Student: What stands out on this toxin's surface is a phenylalanine in one of its strands, with several of the antibody's leucines crowded around it. What are the two starting sequences?

Target, a bacterial toxin: MGRPCFEDVLEALAEGGFRDVLINPNYPDQKILIVMIDNYAHAVPFKETTDLFFLFTVYPSRAYQKQYGGKK

Starting antibody Fv, heavy chain (HC) and light chain (LC): VH: QVQLVQSGAEVKKPGSSVKVSCKASGGKSGIIDAGWVRQAPGQGLEWVGSVSLLLLEINYARKFQGRVTITADKSSNIAYMELTSLRFEDTAVYYCARNRLEISSPFMLKQILAMFVWGQGTTVTVSS VL: QSALTQPPSASGSPGQSVTISCTGTYNDIANLKYLSWYQQHAGKVPKLMIFEVSKRASGVPDRFSGSKSGNTASLTVSGLQAEDEADYYCSSYDDTNKQFVFGGGTKLTVL

This is the structural model for those sequences.
Amino acid sequence: MGRPCFEDVLEALAEGGFRDVLINPNYPDQKILIVMIDNYAHAVPFKETTDLFFLFTVYPSRAYQKQYGGKK
Amino acid sequence: QVQLVQSGAEVKKPGSSVKVSCKASGGKSGIIDAGWVRQAPGQGLEWVGSVSLLLLEINYARKFQGRVTITADKSSNIAYMELTSLRFEDTAVYYCARNRLEISSPFMLKQILAMFVWGQGTTVTVSS
Amino acid sequence: QSALTQPPSASGSPGQSVTISCTGTYNDIANLKYLSWYQQHAGKVPKLMIFEVSKRASGVPDRFSGSKSGNTASLTVSGLQAEDEADYYCSSYDDTNKQFVFGGGTKLTVL
């Protein structure tokens, strides 16, 4: 309880509830998923194969909250 | 109980363009992907192209490269397919369809690369 | 000229088994990893029956089964019934070229 888990991310994705997908400039074969969990922006670094998406972690982000936490 | 509802039938002249819409509704399903499959009268199913908002990818069948544009708008839950420079052989029913995204493990999602949900189809007739 | 080749027709009598083949011709298609089967009754929307070679979609009777051997996938319809009369399409995904591909379809007639 308290911290978001991958289940929260998976539920958000199943509903199409992501704000953006960004390429990670430091790791070009990774992407960063921006999701709102409890009305706060979270970053989810991931990589993919043809049909599998591997989530590395989930963390709230003040920087992304400033960028995506508005109405849009 | 996701449903894909497509825009209505179109009659177009050769050389013009058509834009077909596909709205996802019902259930807990925002748009993540949309594929487009067409079927000319008496013919088989033919993949036109697909968009994935999660993968940031748009792919078109080689046959349609340069004439088709596929987009999706997350905020409205609508996907679009636009086909330009229409020819008589573009007369077909155009279907939108979706893959399914499933949880594979606590840290892994799997996209099932098959069309689980189909729209009702949009008939496009190209006639002079 | 599809990368997935199906016979144009198949037939059987009620209660019999019928098998429809789908043969892949390119590397990623030939392994048939993402192979699916669709049923389409005349004038109707296609319906997913089988995905990932052998997994039945929800609500599909267990008399529909899928398998593969080498570069050929098979859809078997056992206990054939009149409502099984339809067109059947295989489909797969070529992950090298990021393309979905459909076979040409097989018209199944119940005699």

Tutor: That residue is the target's Phe53. In the starting model, HC Leu54, Leu55, Leu101 and Leu109 all touch it. Nearby, the target offers greasy helix residues such as Leu10 and Leu13, plus acidic Glu15 and Asp51. Residue numbers simply run along each chain. Structures and binding verdicts alike are computed here; nothing was measured. A mutant replaces the running best only if it is predicted to bind better.

Student: Start in CDR-H1 with HC Ile32Leu. Is this mutant predicted to be better, worse, or the same as the running best?

Tutor: About the same, by prediction. Ile32 rests against the target's Gly16, while Leu32 reaches Phe18 instead. HC Lys74, in the framework, trades hydrogen bonds to the backbone of Gly16 and Phe18 for a salt bridge with Asp20. Probably one greasy side chain is standing in for another of equal size.

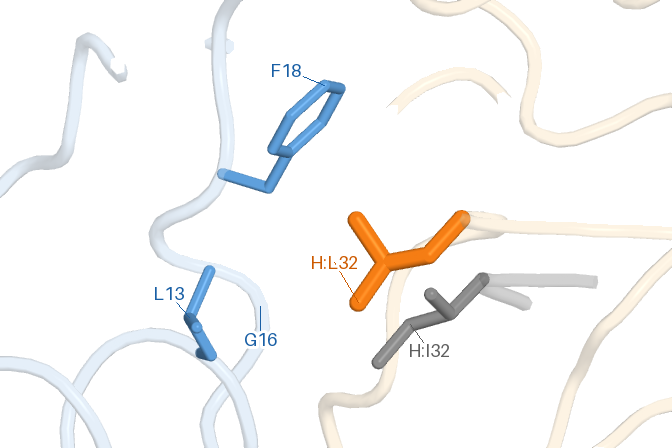
Close-up of HC Ile32Leu, old side chain gray and new one orange, with the target's Leu13, Gly16 and Phe18 in blue. Only one of the repeated predictions is pictured each time, with dashes for its possible hydrogen bonds; the text goes by what most predictions agree on, which may be fewer bonds.

Student: Same loop, two mutations together: HC Ile31Tyr and Ile32Phe. Claim: this mutant and the running best are predicted to bind about equally. True or false?

Tutor: True, about equally, in the predictions. Ile31 has no steady contact with the target; Tyr31 lies against Leu13 and pairs with it backbone to backbone. Phe32, however, loses Ile32's hold on Gly16. The gain and the loss may offset each other, but the pair can't show what either mutation does alone.

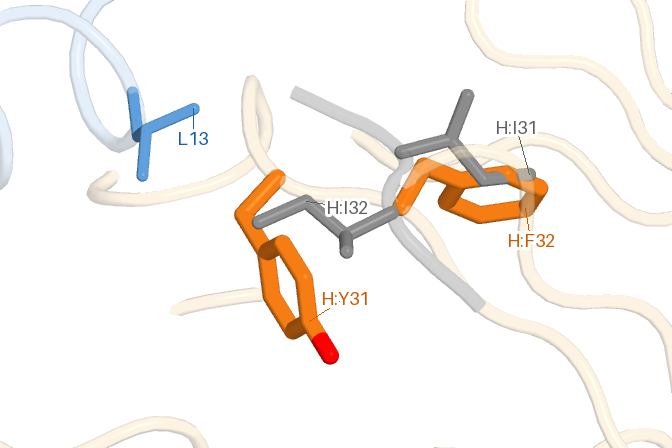
Close-up of HC Ile31Tyr and Ile32Phe, with the old binder laid onto the new pose and the target's Leu13 drawn.

Student: Now CDR-H3, with HC Ile103Phe and Met108Gln. What is predicted to happen to binding if we go with both?

Tutor: Nothing much; it is predicted to stay roughly unchanged. Phe103 keeps Ile103's contact with the target's Leu10 and adds Phe6 and Glu7. Gln108 keeps Met108's neighbors, Leu52 and Phe54. Lys74 loses its backbone hydrogen bonds. The preserved contacts plausibly explain the neutral result.

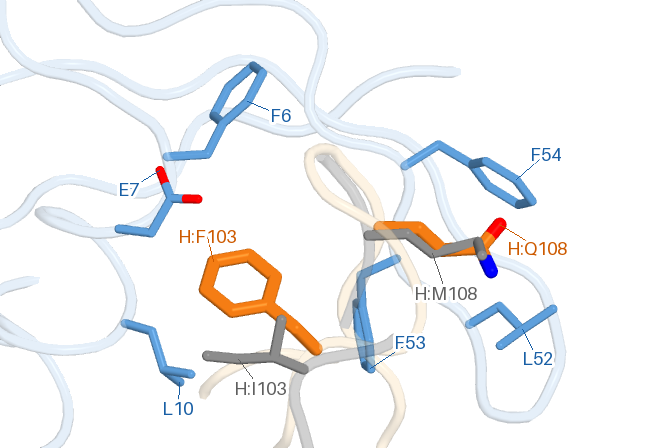
Close-up of HC Ile103Phe and Met108Gln, with the target's Phe6, Glu7, Leu10, Leu52, Phe53 and Phe54.

Student: Staying in CDR-H3, summarize the predicted binding consequence of HC Leu101Ile.

Tutor: Unaltered binding, according to the prediction. Leu101 rests against the target's Phe53, and Ile101 only grazes it. Other HC leucines still cover Phe53, which probably softens the loss.

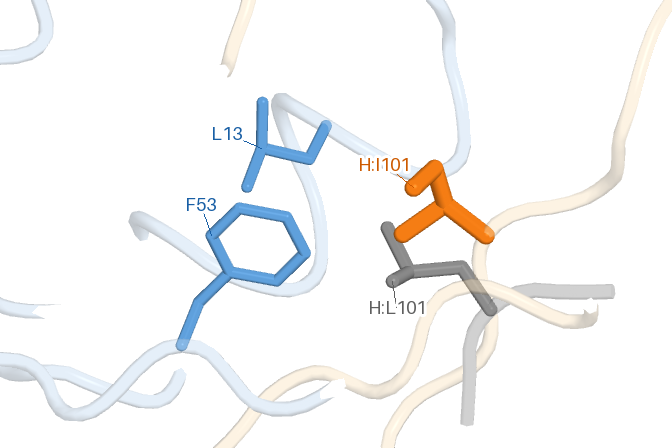
Close-up of HC Leu101Ile, with the target's Leu13 and Phe53.

Student: Next, one mutation per chain: HC Leu55Tyr in CDR-H2 and LC Tyr93Ala in CDR-L3. Is this mutant predicted to be an upgrade or a downgrade?

Tutor: A downgrade, by prediction. Tyr55 keeps Leu55's contacts with the target's Glu48 and Phe53. Its side chain also hydrogen-bonds to the backbone of Thr49 and Thr50, and its own backbone bonds to Lys31. Ala93 loses Tyr93's contact with Thr50, and Lys74 loses its bonds to Gly16 and Phe18. The extra bonds at 55 evidently don't rescue the mutant, and the contacts don't settle which mutation is to blame.

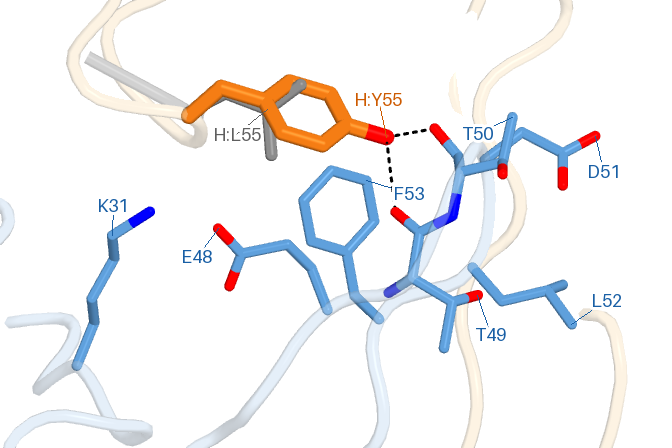
Close-up of HC Leu55Tyr, with the target's Lys31, Glu48, Thr49, Thr50, Asp51, Leu52 and Phe53.

Student: Consider HC Lys28Phe in CDR-H1 with Gln111Phe in CDR-H3. Is the mutant predicted to be better, worse, or the same?

Tutor: The same, or near enough, in the predictions. Lys28 sits beside the target's oppositely charged Glu15; Phe28 turns to Leu13 and Ala14. Phe111 keeps Gln111's backbone pairing with Asp51 and adds side-chain contact with Asp51 and Phe53. Greasy contact may be replacing the lost charge attraction.

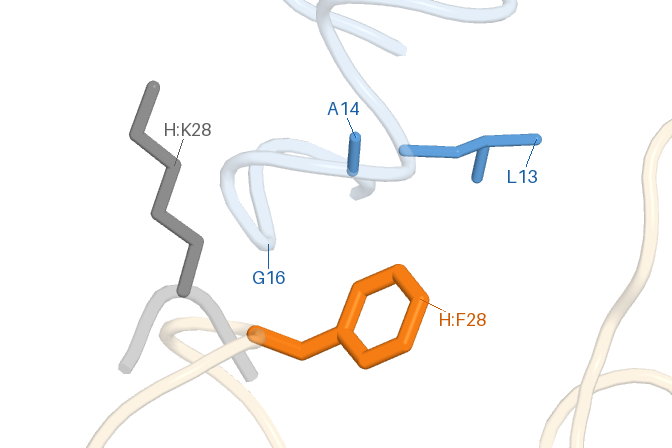
Close-up of HC Lys28Phe, with the old binder laid onto the new pose and the target's Leu13, Ala14 and Gly16 drawn.

Student: Over to CDR-L1 and LC Tyr34Lys. Claim: the mutant and the running best are predicted to bind about equally. True or false?

Tutor: True, as far as the prediction goes. Tyr34 lies against the target's Thr50 and Asp51, which Lys34 only brushes. HC Leu113 also lets go of Asp51, and LC Tyr93 and Asp95 lose their contact with Thr50. Lysine's positive charge near negative Asp51 may compensate for some of that.

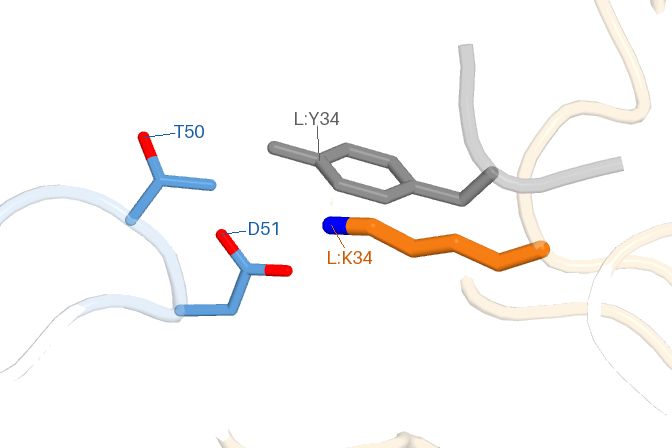
Close-up of LC Tyr34Lys, with the target's Thr50 and Asp51.

Student: In CDR-H2, what is predicted to happen to binding if we go with HC Leu53Met?

Tutor: Nothing really; no clear change is predicted. Met53 stays against the target's Phe18, just as Leu53 does, while Lys74 shifts its hydrogen bonding to the backbone of Arg19. The two side chains are both uncharged, greasy and similar in size, which likely explains the tie.

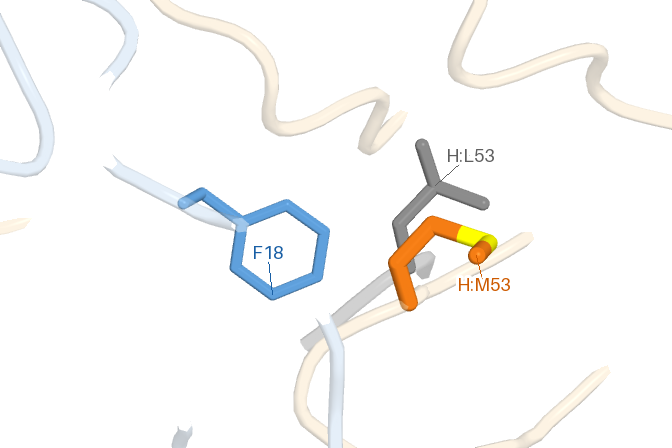
Close-up of HC Leu53Met, with the target's Phe18.

Student: Two more in CDR-H3: HC Ser105Thr and Leu109Ile. Summarize the predicted binding consequence.

Tutor: Unaltered binding, by prediction. Ser105 only skims the target's Leu10, and Thr105 makes no steady contact. Leu109 covers Leu10, Leu13 and Phe53; Ile109 touches Leu55 instead but keeps the backbone pairing with Phe53. That surviving pairing, with a greasy side chain still in place, may be enough.

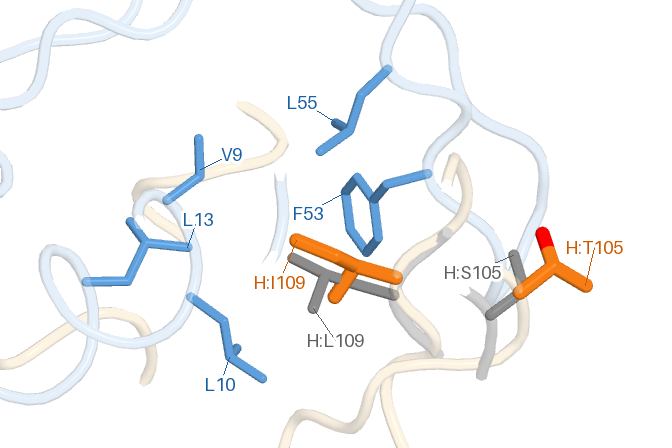
Close-up of HC Ser105Thr and Leu109Ile, with the target's Val9, Leu10, Leu13, Phe53 and Leu55.

Student: Back in CDR-H2, is HC Leu54Phe predicted to be an upgrade or a downgrade?

Tutor: Neither; the prediction is a sideways move. Phe54 keeps Leu54's contact with the target's Phe53 and adds Leu33 and Phe46. Meanwhile Lys28 loses Glu15, and Lys74 loses its bonds to Gly16 and Phe18. A large aromatic ring suits this greasy patch, but the losses elsewhere may cancel the benefit.

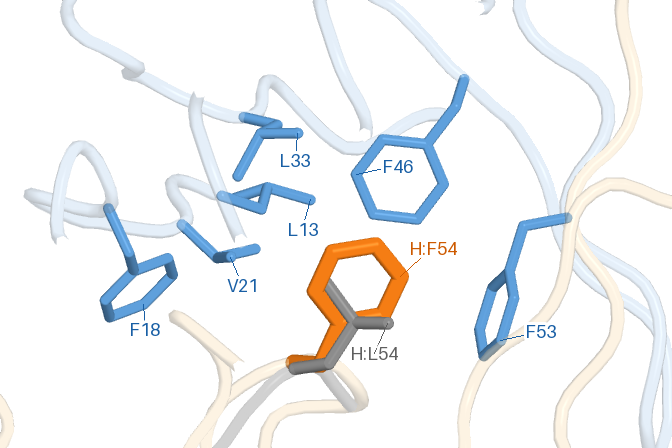
Close-up of HC Leu54Phe, with the target's Leu13, Phe18, Val21, Leu33, Phe46 and Phe53.

Student: What about HC Leu54Gly combined with Phe107Leu in CDR-H3? Is that predicted to be better, worse, or the same?

Tutor: Worse, in the predictions. Gly54 has no side chain to meet the target's Phe53, though its backbone bonds to Lys31. HC Leu55 comes away from Phe53 too. Leu107 keeps Phe107's contact with Phe6 but loses the backbone pairing with the target's Leu55. Thinner greasy cover over Phe53 is a likely factor, but position 107 may share the blame.

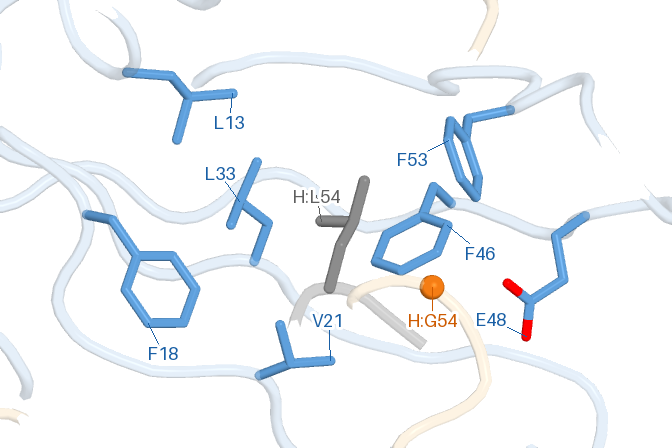
Close-up of HC Leu54Gly, with the target's Leu13, Phe18, Val21, Leu33, Phe46, Glu48 and Phe53.

Student: Take HC Ile103Phe by itself. Claim: it and the running best are predicted to bind about equally. True or false?

Tutor: True, about equally, by prediction. Phe103 again touches the target's Phe6 and Glu7 as well as Leu10, and Lys74 again loses its bonds to Gly16 and Phe18, which may offset the added contact. The result matches the earlier pair, so Met108Gln seems to have added little there.

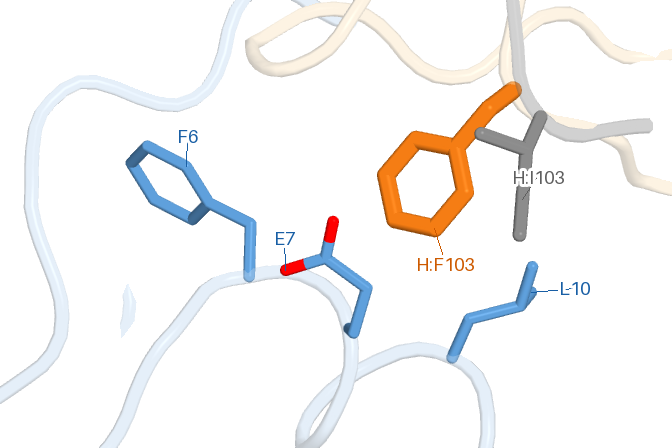
Close-up of HC Ile103Phe, with the target's Phe6, Glu7 and Leu10.

Student: Now HC Gly30Asn in CDR-H1 with Met108Ile in CDR-H3. What is predicted to happen to binding?

Tutor: It improves, the prediction says, so both mutations join the running best. Gly30 only skims the target; Asn30's side chain hydrogen-bonds to the backbone of Gly16 and Phe18. Lys74 gives up its bonds there and forms a salt bridge with Asp20. Ile108 keeps Met108's contacts with Leu52 and Phe54. Asparagine's polar side chain is a plausible source of the gain, but the pair doesn't isolate it.

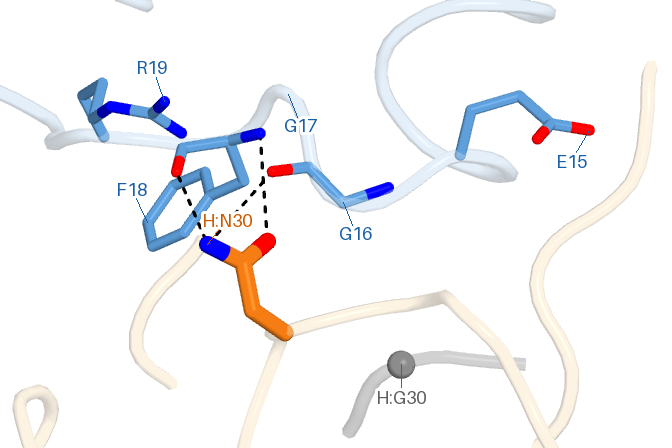
Close-up of HC Gly30Asn, with the target's Glu15, Gly16, Gly17, Phe18 and Arg19.

Student: From there, try HC Asn30Ala with LC Tyr93His. Summarize the predicted binding consequence.

Tutor: Unaltered binding, as predicted. Ala30 loses the side-chain bonds to Gly16 and Phe18 but pairs its backbone with the target's Ala14. His93 only skims Thr50. The salt bridges from Lys28 to Glu15 and from Lys74 to Asp20 also disappear. The contacts don't explain why all this costs so little, and they leave Asn30 looking helpful at most, not essential.

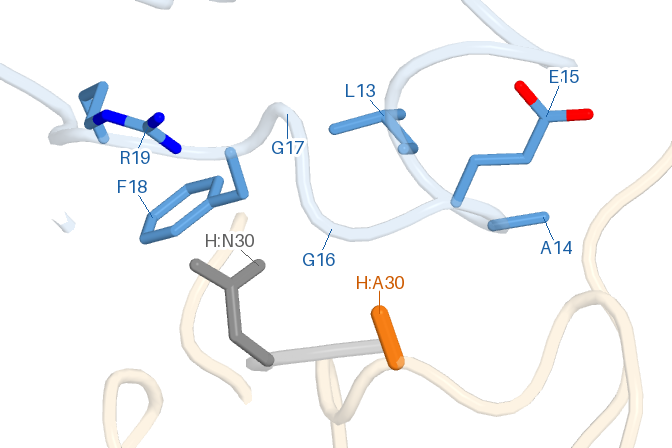
Close-up of HC Asn30Ala, with the target's Leu13, Ala14, Glu15, Gly16, Gly17, Phe18 and Arg19.

Student: Next, HC Leu109Tyr in CDR-H3 with LC Tyr34Thr in CDR-L1. Is it predicted to be an upgrade or a downgrade?

Tutor: A large downgrade: this mutant is predicted to bind far worse. Tyr109 still touches the target's Leu10, Phe53 and Leu55, adds Leu13, and keeps the backbone pairing with Phe53. Thr34 loses Tyr34's contacts with Thr50 and Asp51. Tyrosine's bulk and polar hydroxyl may sit poorly among those greasy residues. Tyr34Lys was neutral earlier, which shifts suspicion toward 109 without proving it.

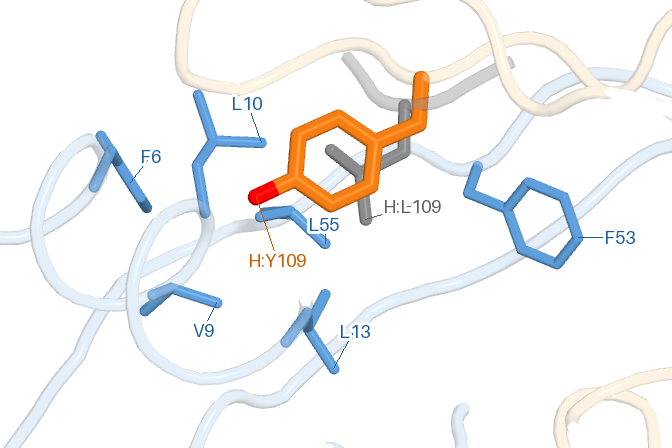
Close-up of HC Leu109Tyr, with the target's Phe6, Val9, Leu10, Leu13, Phe53 and Leu55.

Student: Then HC Ser105Gly, in the same CDR-H3 loop. Is it predicted to be better, worse, or the same?

Tutor: Better, by prediction, and it is carried forward. Yet Ser105 has no steady contact with the target, and Gly105 merely skims Leu10. Asn30 even loses its bond to Phe18, and Lys28 its backbone pairing with Gly16. The contacts don't explain this gain. Glycine's small size may let the loop settle more easily, but that is only an inference.

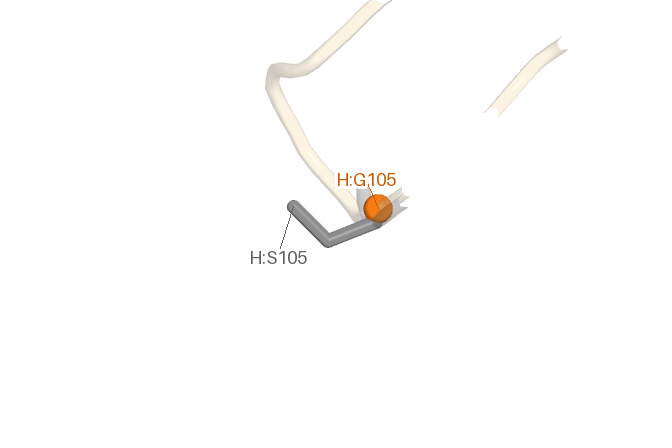
Close-up of HC Ser105Gly, where no target residue is close enough to be drawn.

Student: Further along CDR-H3, combine HC Gln111Tyr and Leu113Tyr. Claim: this mutant and the running best are predicted to bind about equally. True or false?

Tutor: False; the mutant is predicted to bind better, and both mutations are kept. Tyr111 retains Gln111's backbone pairing with the target's Asp51 and its contact with Phe53. Tyr113 keeps Leu113's contact with Asp51, adds Thr50, and hydrogen-bonds through its side chain to Thr50's backbone. Tyrosine, both aromatic and polar, plausibly suits this mixed edge, though the two mutations aren't separated.

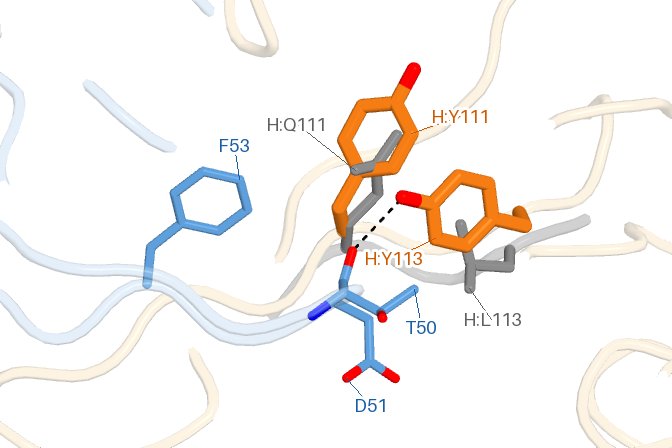
Close-up of HC Gln111Tyr and Leu113Tyr, with the target's Thr50, Asp51 and Phe53.

Student: And HC Ile103Leu, also in CDR-H3? What is predicted to happen to binding?

Tutor: Binding gets weaker, in the prediction, so the mutation is dropped. Ile103 rests against the target's Leu10 and Glu11; Leu103 keeps Leu10 but swaps Glu11 for Glu7. Elsewhere, Asn30 loses its bond to Glu15's backbone and Ile32 its contact with Gly16. Size and greasiness are nearly identical, so the side chain's different shape is the likelier reason.

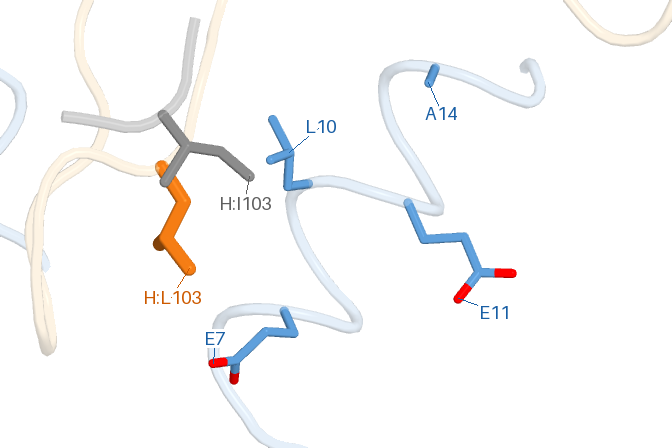
Close-up of HC Ile103Leu, with the target's Glu7, Leu10, Glu11 and Ala14.

Student: So which design comes out on top?

Tutor: The one carrying HC Gly30Asn, Ser105Gly, Met108Ile, Gln111Tyr and Leu113Tyr. It is predicted to bind far better than the start.

Final design, HC and LC: VH: QVQLVQSGAEVKKPGSSVKVSCKASGGKSNIIDAGWVRQAPGQGLEWVGSVSLLLLEINYARKFQGRVTITADKSSNIAYMELTSLRFEDTAVYYCARNRLEISGPFILKYIYAMFVWGQGTTVTVSS VL: QSALTQPPSASGSPGQSVTISCTGTYNDIANLKYLSWYQQHAGKVPKLMIFEVSKRASGVPDRFSGSKSGNTASLTVSGLQAEDEADYYCSSYDDTNKQFVFGGGTKLTVL

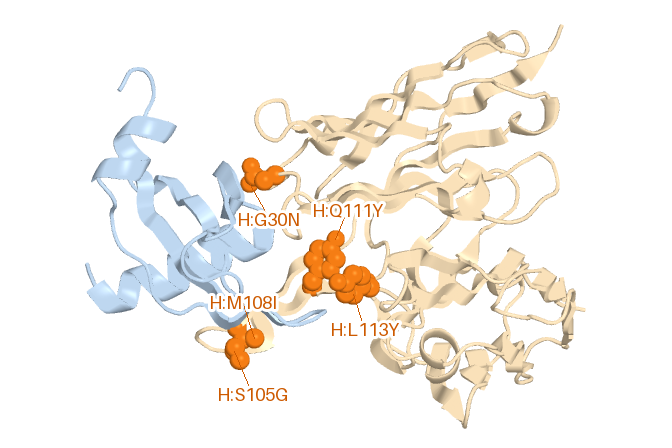
The whole final complex, target pale blue and binder pale orange, with the side chains that differ from the start as orange spheres.

Student: What does this target want from a binder, then?

Tutor: Above all, the predictions favor greasy cover over Phe53 and the helix beside it. HC 54 accepts leucine or phenylalanine; glycine there was part of a weaker mutant. HC 53 accepts leucine or methionine, and HC 101 leucine or isoleucine. Keep HC 109 greasy: leucine stays, isoleucine was tolerated, and tyrosine appeared in the mutant that fell furthest, though with a second mutation. Leucine is also the safer choice at HC 55, since tyrosine there came with a loss that isn't cleanly assigned.

At HC 103, isoleucine is favored. Phenylalanine was neutral in the starting background, and leucine was worse in a later one.

At the Thr50 and Asp51 edge, tyrosines at HC 111 and 113 are favored as a pair. LC Tyr34 contacts the same edge, but lysine was tolerated there. LC Glu52 sits close to Asp51 with the same negative charge, a possible weak spot that no mutation tested.

Around Glu15 and Gly16, a polar side chain at HC 30 can reach the target's backbone, and HC Lys28 can pair with Glu15. Neither looks indispensable, as alanine at 30 and phenylalanine at 28 each appeared in a neutral mutant. Finally, glycine at HC 105 is favored even though it hardly meets the target, a reminder that a contact list doesn't explain everything.